# Mutating an antibody Fv against the pilus assembly protein PilM

Target, PilM from Acetobacteraceae (possibly a single domain): MEYSKKINFQPVKVNSKTVSSITVTLPTAVQFAKFVEAGKNKSDMDAMFELVSECSGETPLTIKNLWFFVVQDAFSFLTQAPGTSSEKATKTSSETGES

Starting Fv, heavy and light variable domains: VH: QVQLVQSGAEVKKPGSSVKVSCKASGGSLRYQPVGWVRQAPGQGLEWVGSVMMMLNMGNYARKFQGRVTITADKSSNIAYMELTSLRFEDTAVYYCAREGQLISEQHPQQSSNTMDVWGQGTTVTVSS VL: QSALTQPPSASGSPGQSVTISCTGTYNENEDYESTSWYQQHAGKVPKLMIFEESIRPSGVPDRFSGSKSGNTASLTVSGLQAEDEADYYCSSYILETMAWVFGGGTKLTVL

The two are predicted to dock like this:
Amino acid sequence: MEYSKKINFQPVKVNSKTVSSITVTLPTAVQFAKFVEAGKNKSDMDAMFELVSECSGETPLTIKNLWFFVVQDAFSFLTQAPGTSSEKATKTSSETGES
Amino acid sequence: QVQLVQSGAEVKKPGSSVKVSCKASGGSLRYQPVGWVRQAPGQGLEWVGSVMMMLNMGNYARKFQGRVTITADKSSNIAYMELTSLRFEDTAVYYCAREGQLISEQHPQQSSNTMDVWGQGTTVTVSS
Amino acid sequence: QSALTQPPSASGSPGQSVTISCTGTYNENEDYESTSWYQQHAGKVPKLMIFEESIRPSGVPDRFSGSKSGNTASLTVSGLQAEDEADYYCSSYILETMAWVFGGGTKLTVL
């Protein structure tokens, strides 16, 4: 199943286009490995921008021009890879024992 | 499975400073924020501030601005909270907590910022 | 600037349902301002019970449920048991300021 989050925000202008939302999808193993490797060769801020860029399909220039809370929210989502979550969350229900 | 272990209890005089540590074991905090929440005796939970571990970037509740510094050592997996100019009303248990977004297997698009893992707390007592 | 108001206490008998309210004064609710609920037994650390208004983490009994209507979130404990006696805190994460706010807490007594 593909895990994605859409983040809406007050519009920002990047070059000649206006951006008011981005959608990020959890990184593949390759995308996350590229991110880890980028942290060895670039600033942590730039590595974060690249991960968000890669997982949103937006250019790094666009990501760098977003409100910082948007980038931080996206990064927080992206660093919760399915294989690394410590807990599963379930919807409130009357059913027991399934976790 | 991440566990957060905090430094031991402190007894401090008014006007001094305290620095509390929060170390993760069984996992990494490198990419998550760490929040600090305090609870005075008989009182509720109060957010003090947080740090983005990866960036060592602190964000503080307005009440503590100018007296608190929250920092990260991502390579050692430790967050720190330092509170200066201590007052009697700073007597409290200080908790660290991992902030992050939980992802439901059933509803993966429903992510939410939470404090899902808490340290055991550090009692700071300010007395003369 | 957000503030969260909870009743200071609530009570119920075993087997009954109790609802604890959490009312915010924040008028602009962004789609991503989430409300979570924490349980704290005396002398213990807080435990996440509900996040994103209504979702239970794994391991939380299904008698705990949550909802939100307008700027009021609610935690409902059904089938009340003695071990549910604790303090309950609502909390919100304010996306634009990346800040947390907690309600004043509700002491739940099981009669």

The starting site centred on the target's helices. Heavy CDR-H1 and CDR-H2 covered a largely hydrophobic surface that included target F32, F35, M48, F68 and F75, while CDR-L3 lay against target F69 and Q72. CDR-H3 met target D73, S76 and F77 and reached the target's N-terminal segment.

All structures and binding effects were model predictions, so experiments might show something different. Numbering is sequential along each chain rather than by an antibody scheme. Binder residues are marked heavy or light, and all others belong to the target.

## 1. Heavy S104->D

Heavy S104->D was predicted to bind far worse than the starting design. The CDR-H3 serine had made no consistent contact with the target, yet with aspartate the complex could not be modelled reliably. The added charge may have disturbed the loop or its surroundings, but no lost serine contact explained the result.

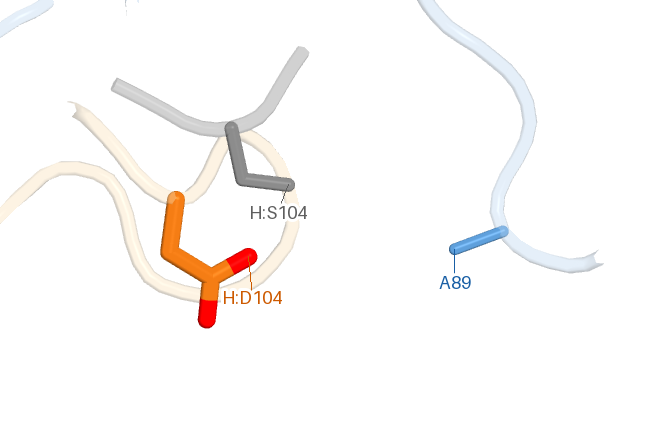
Heavy S104->D near target A89, with the old side chain in gray, the new one in orange and the target in blue. These views use one predicted model apiece and draw its polar contacts as dashes; the description keeps to bonds found in a majority of the models.

## 2. Light E96->D

Light E96->D left predicted binding about the same. Both acids rested against target F69 from CDR-L3, suggesting that the shorter one was sufficient there. The pose moved, and light Y32 gained contact with F69 and a hydrogen bond to the Q10 backbone, without a net benefit.

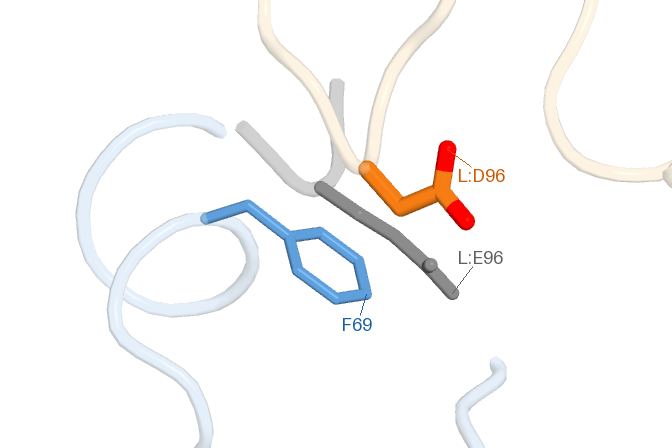
Light E96->D beside target F69.

## 3. Heavy S104->T

The candidate with heavy S104->T was level with the running best by the score. Where serine had lacked a steady partner, threonine only grazed target S86. Set beside the aspartate result, this suggested that the position accepted a small neutral side chain more readily than a negative one.

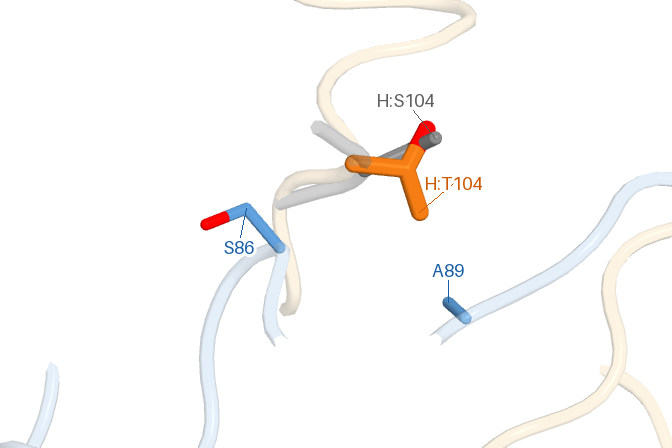
Heavy S104->T with target S86 and A89.

## 4. Heavy I103->Q

Heavy I103->Q was expected neither to help nor to hurt. Isoleucine in CDR-H3 had leaned on target L26 and Q80, whereas glutamine met F77 and hydrogen-bonded to the S4 backbone. Hydrogen bonds also appeared between the backbones of heavy Q109 and target K6, and between heavy N113 and target D73. However, light E33 came close to the similarly charged D73, which may have offset those gains.

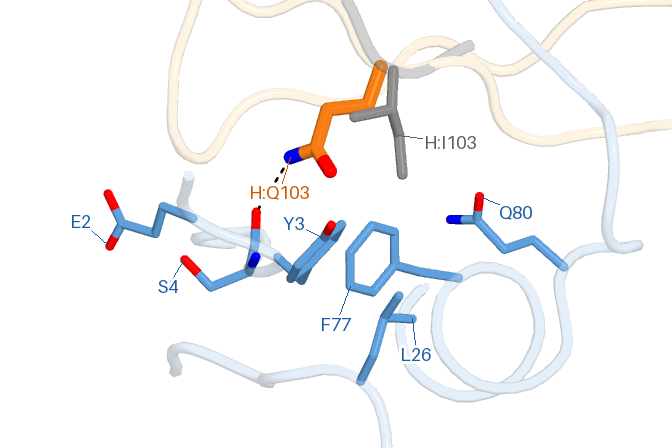
Heavy I103->Q among target residues including S4, L26, F77 and Q80.

## 5. Heavy I103->V

With heavy I103->V, the modelled interface held steady. Valine, one carbon smaller, retained the contact with target Q80 and exchanged L26 for Y3. Since isoleucine, glutamine and valine fared alike, the position appeared tolerant of both size and polarity.

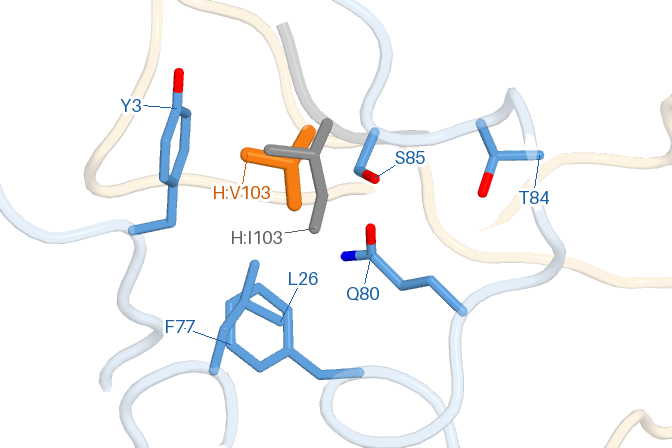
Heavy I103->V with nearby target residues, including Y3, L26 and Q80.

## 6. Light L95->D

Light L95->D was predicted to bind worse. The CDR-L3 leucine had lain against target F69 and D73, and aspartate kept only F69. The pose shifted, and heavy Q109 gained a hydrogen bond to target S4. The likely cost was trading a hydrophobic partner for the F69 ring for a negative charge near the acidic D73.

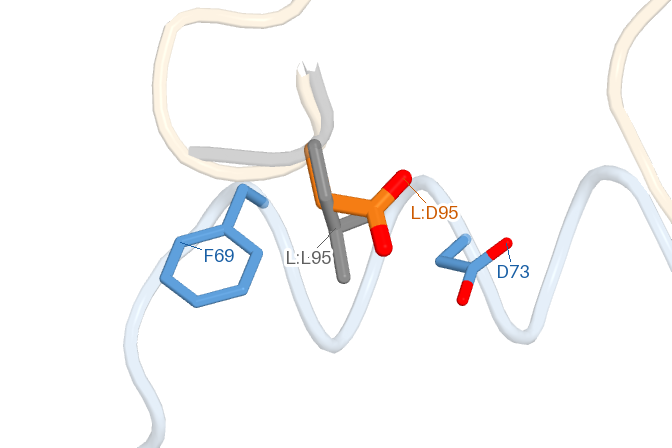
Light L95->D beside target F69 and D73.

## 7. Light Y32->N

Light Y32->N made little difference to predicted binding. The CDR-L1 tyrosine had both pressed against target N8 and hydrogen-bonded to it, while asparagine scarcely reached it. That contact therefore seemed to contribute little.

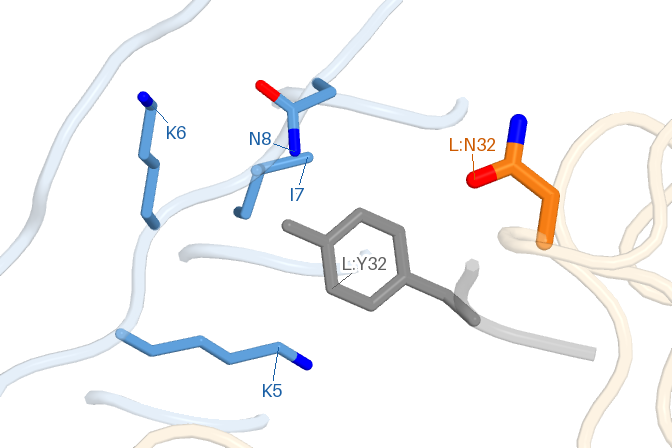
Light Y32->N alongside target K5, K6, I7 and N8.

## 8. Heavy Q109->E

The modelled interface deteriorated sharply with heavy Q109->E. Glutamine in CDR-H3 had only brushed target E2 and S4, and the glutamate candidate yielded no dependable pose. The two side chains are nearly the same shape, so charge was the probable cause, perhaps through repulsion from E2.

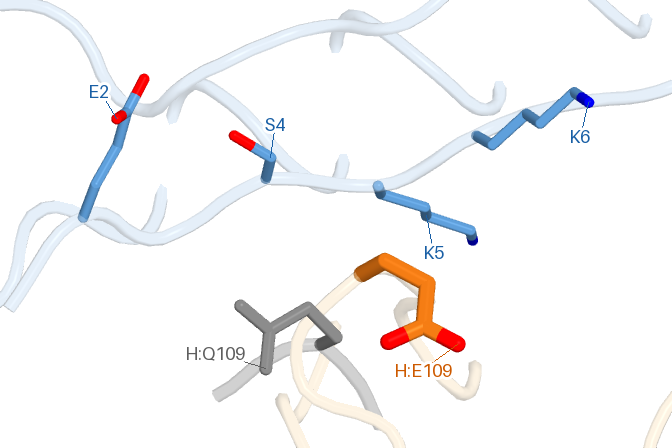
Heavy Q109->E overlaid on the earlier design's pose, with target E2, S4, K5 and K6.

## 9. Heavy M54->R

Heavy M54->R was far inferior by the score. The CDR-H2 methionine had nestled against target F35, D44 and F75, but with arginine the Fv could not be placed with confidence. Although D44 offered a possible salt bridge, burying a charge beside two aromatic rings probably cost more than such a pairing could repay.

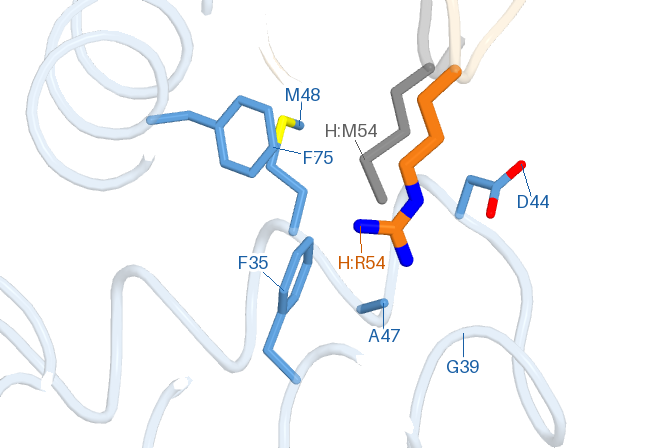
Heavy M54->R overlaid on the earlier design's pose, with target residues including F35, D44, M48 and F75.

## 10. Heavy Y31->F

Heavy Y31->F was predicted to bind about as well as the starting design, which was still the running best. Either ring in CDR-H1 sat against target F32, F35, F75 and T79, implying that the hydroxyl was dispensable. Heavy Q32 and heavy R98 gained contact with target A81, and the heavy I103 backbone hydrogen-bonded to target Q80, to no evident advantage.

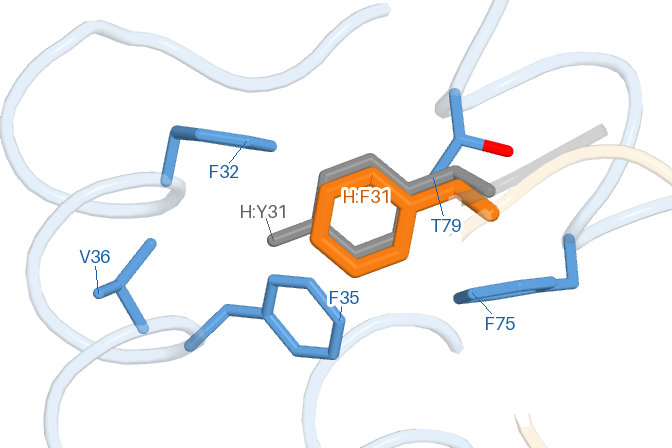
Heavy Y31->F with target F32, F35, V36, F75 and T79.

## 11. Heavy M54->F

Heavy M54->F was predicted to bind better, and this candidate became the running best. Phenylalanine kept methionine's contacts with target F35, D44 and F75 and added M48. The pose adjusted, and heavy M52 also reached F75. A rigid, uncharged ring plausibly suited this aromatic surface better than flexible methionine, and much better than charged arginine.

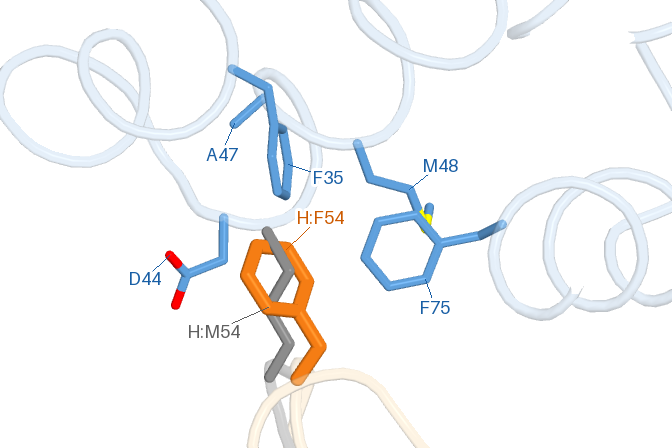
Heavy M54->F among target F35, D44, A47, M48 and F75.

## 12. Light M98->Q

Light M98->Q improved the modelled interface and was carried forward alongside heavy F54. In the running best, this CDR-L3 methionine had touched target F69 and Q72. Glutamine stayed against F69 and formed a hydrogen bond with Q72. The pose shifted, and heavy M52 and heavy L55 both lost contact with target F68. Giving the Q72 amide a polar partner may have outweighed those losses.

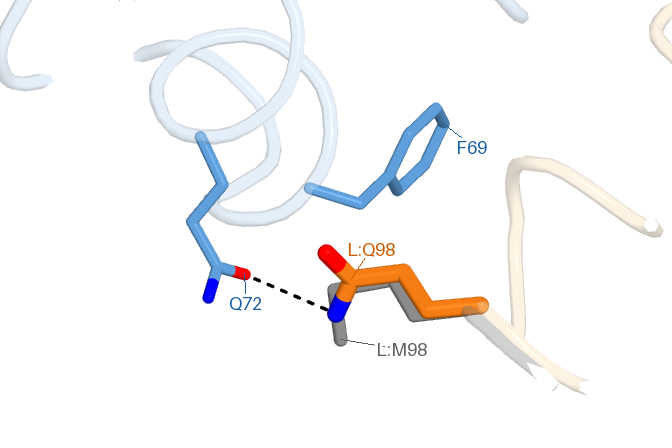
Light M98->Q beside target F69 and Q72.

## 13. Heavy Q109->H

Heavy Q109->H was superior by the score and joined heavy F54 and light Q98 in the running best. By this stage glutamine had been resting on target S4 and K5, and histidine instead hydrogen-bonded to S4. As the pose moved, heavy L55 regained target F68, and heavy Q101 gained hydrogen bonds to S76 and the D73 backbone, while light Y32 lost its hold on N8. Histidine can hydrogen-bond without glutamate's negative charge, which may explain their opposite effects, though the wider rearrangement could also have contributed.

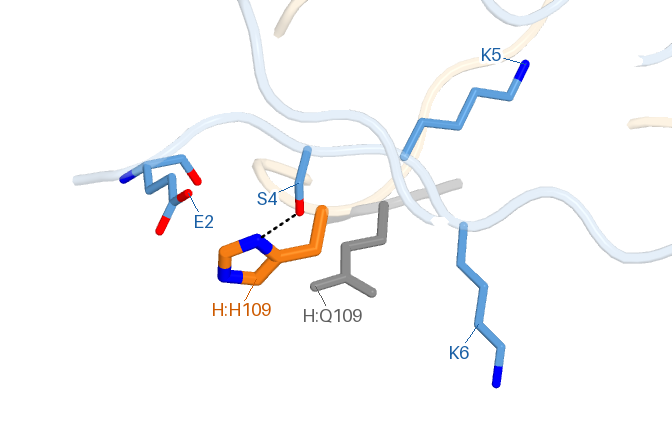
Heavy Q109->H with target E2, S4, K5 and K6.

## 14. Heavy Q32->R

Predicted binding was essentially unchanged by heavy Q32->R, and the mutation was not kept. The CDR-H1 glutamine had skimmed target T79 and Q80, and arginine found no lasting partner, as might be expected at the rim of an interface. The shifted pose lost the contact of heavy S111 with target K5 and the hydrogen bond from heavy N113 to target D73, with no clear penalty.

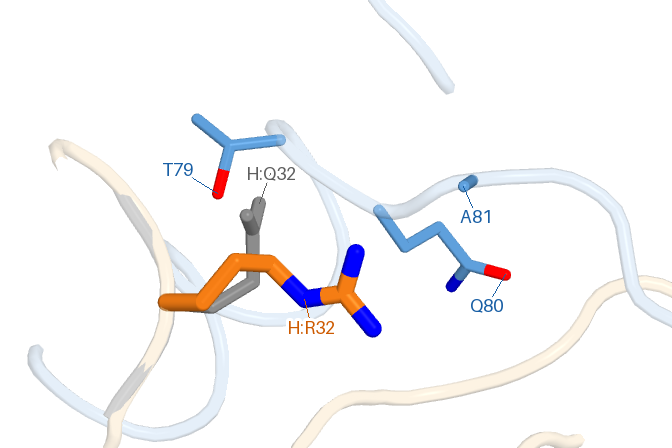
Heavy Q32->R near target T79, Q80 and A81.

## 15. Heavy M57->I

Heavy M57->I was comparable by the score, so the running best stood. Both side chains lay against target F68 from CDR-H2, suggesting that either hydrophobic shape would serve. Heavy L55 lost F68 and heavy Q101 lost its hydrogen bond to target S76, with little overall effect.

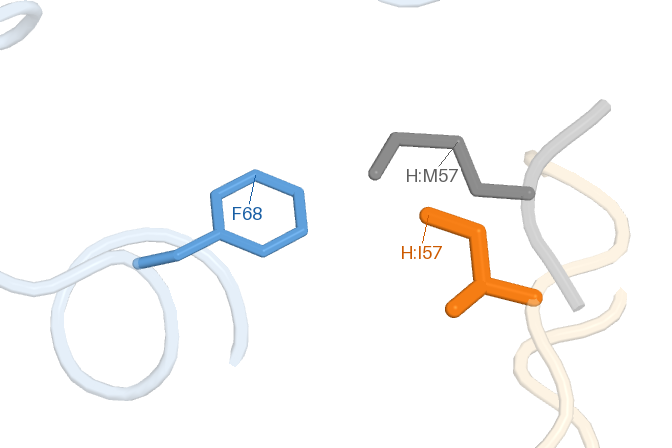
Heavy M57->I beside target F68.

## 16. Heavy S111->W

Heavy S111->W was expected to hurt binding severely and was not retained. The CDR-H3 serine had fitted against target K5 and F77, with its backbone hydrogen-bonded to K5. Tryptophan touched both residues but lost that bond. The pose changed, breaking the backbone pairing of heavy P108 with target S4 and the packing of heavy L55 against F68 and heavy Q101 against S76. The bulky ring probably pushed the loop out of its close fit with the target's N-terminal strand.

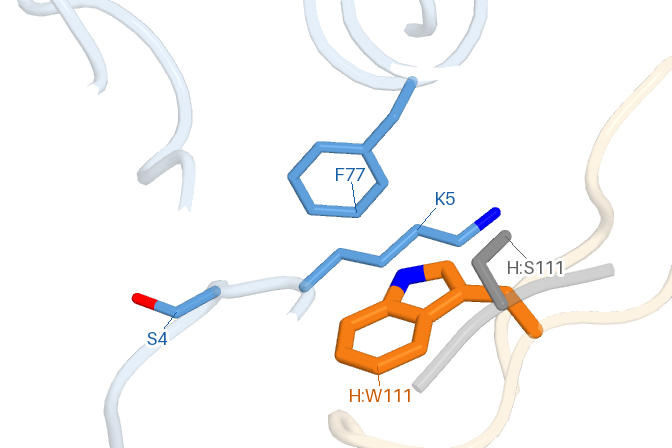
Heavy S111->W with target S4, K5 and F77.

## The resulting design

The overall best design carried heavy M54->F / heavy Q109->H / light M98->Q. It was predicted to bind far better than the start, and its interface was modelled with confidence.

Final Fv: VH: QVQLVQSGAEVKKPGSSVKVSCKASGGSLRYQPVGWVRQAPGQGLEWVGSVMMFLNMGNYARKFQGRVTITADKSSNIAYMELTSLRFEDTAVYYCAREGQLISEQHPHQSSNTMDVWGQGTTVTVSS VL: QSALTQPPSASGSPGQSVTISCTGTYNENEDYESTSWYQQHAGKVPKLMIFEESIRPSGVPDRFSGSKSGNTASLTVSGLQAEDEADYYCSSYILETQAWVFGGGTKLTVL

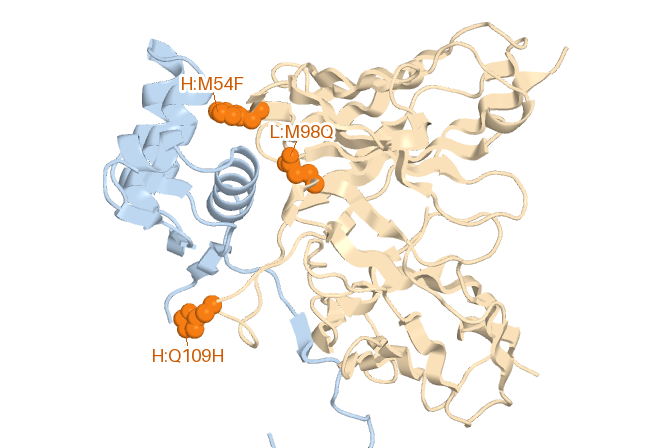
The whole final complex, with the target in pale blue, the binder in pale orange and the side chains that differ from the start as orange spheres.

## What this target wanted from a binder

On the helical surface, the predictions favored hydrophobic cover: an aromatic ring at heavy 31, phenylalanine at heavy 54 against target F35 and F75, and methionine or isoleucine at heavy 57 against F68. Around target F69 they preferred leucine to aspartate at light 95, and glutamine at light 98, where it could hydrogen-bond to Q72.

Along the target's N-terminal strand, they favored a close-fitting CDR-H3 with backbone hydrogen bonds, histidine at heavy 109 and a small serine at heavy 111. The final model also showed heavy Q101 hydrogen-bonded to target K5, D73 and S76, heavy K74 in a salt bridge with D44, and CDR-L2 running along target S85 to A89, though no mutation tested these positions.

Heavy 32, heavy 103, light 32 and light 96 tolerated the replacements tried. The predictions disfavored negative charge at heavy 104, heavy 109 and light 95, arginine at heavy 54, and a bulky ring at heavy 111.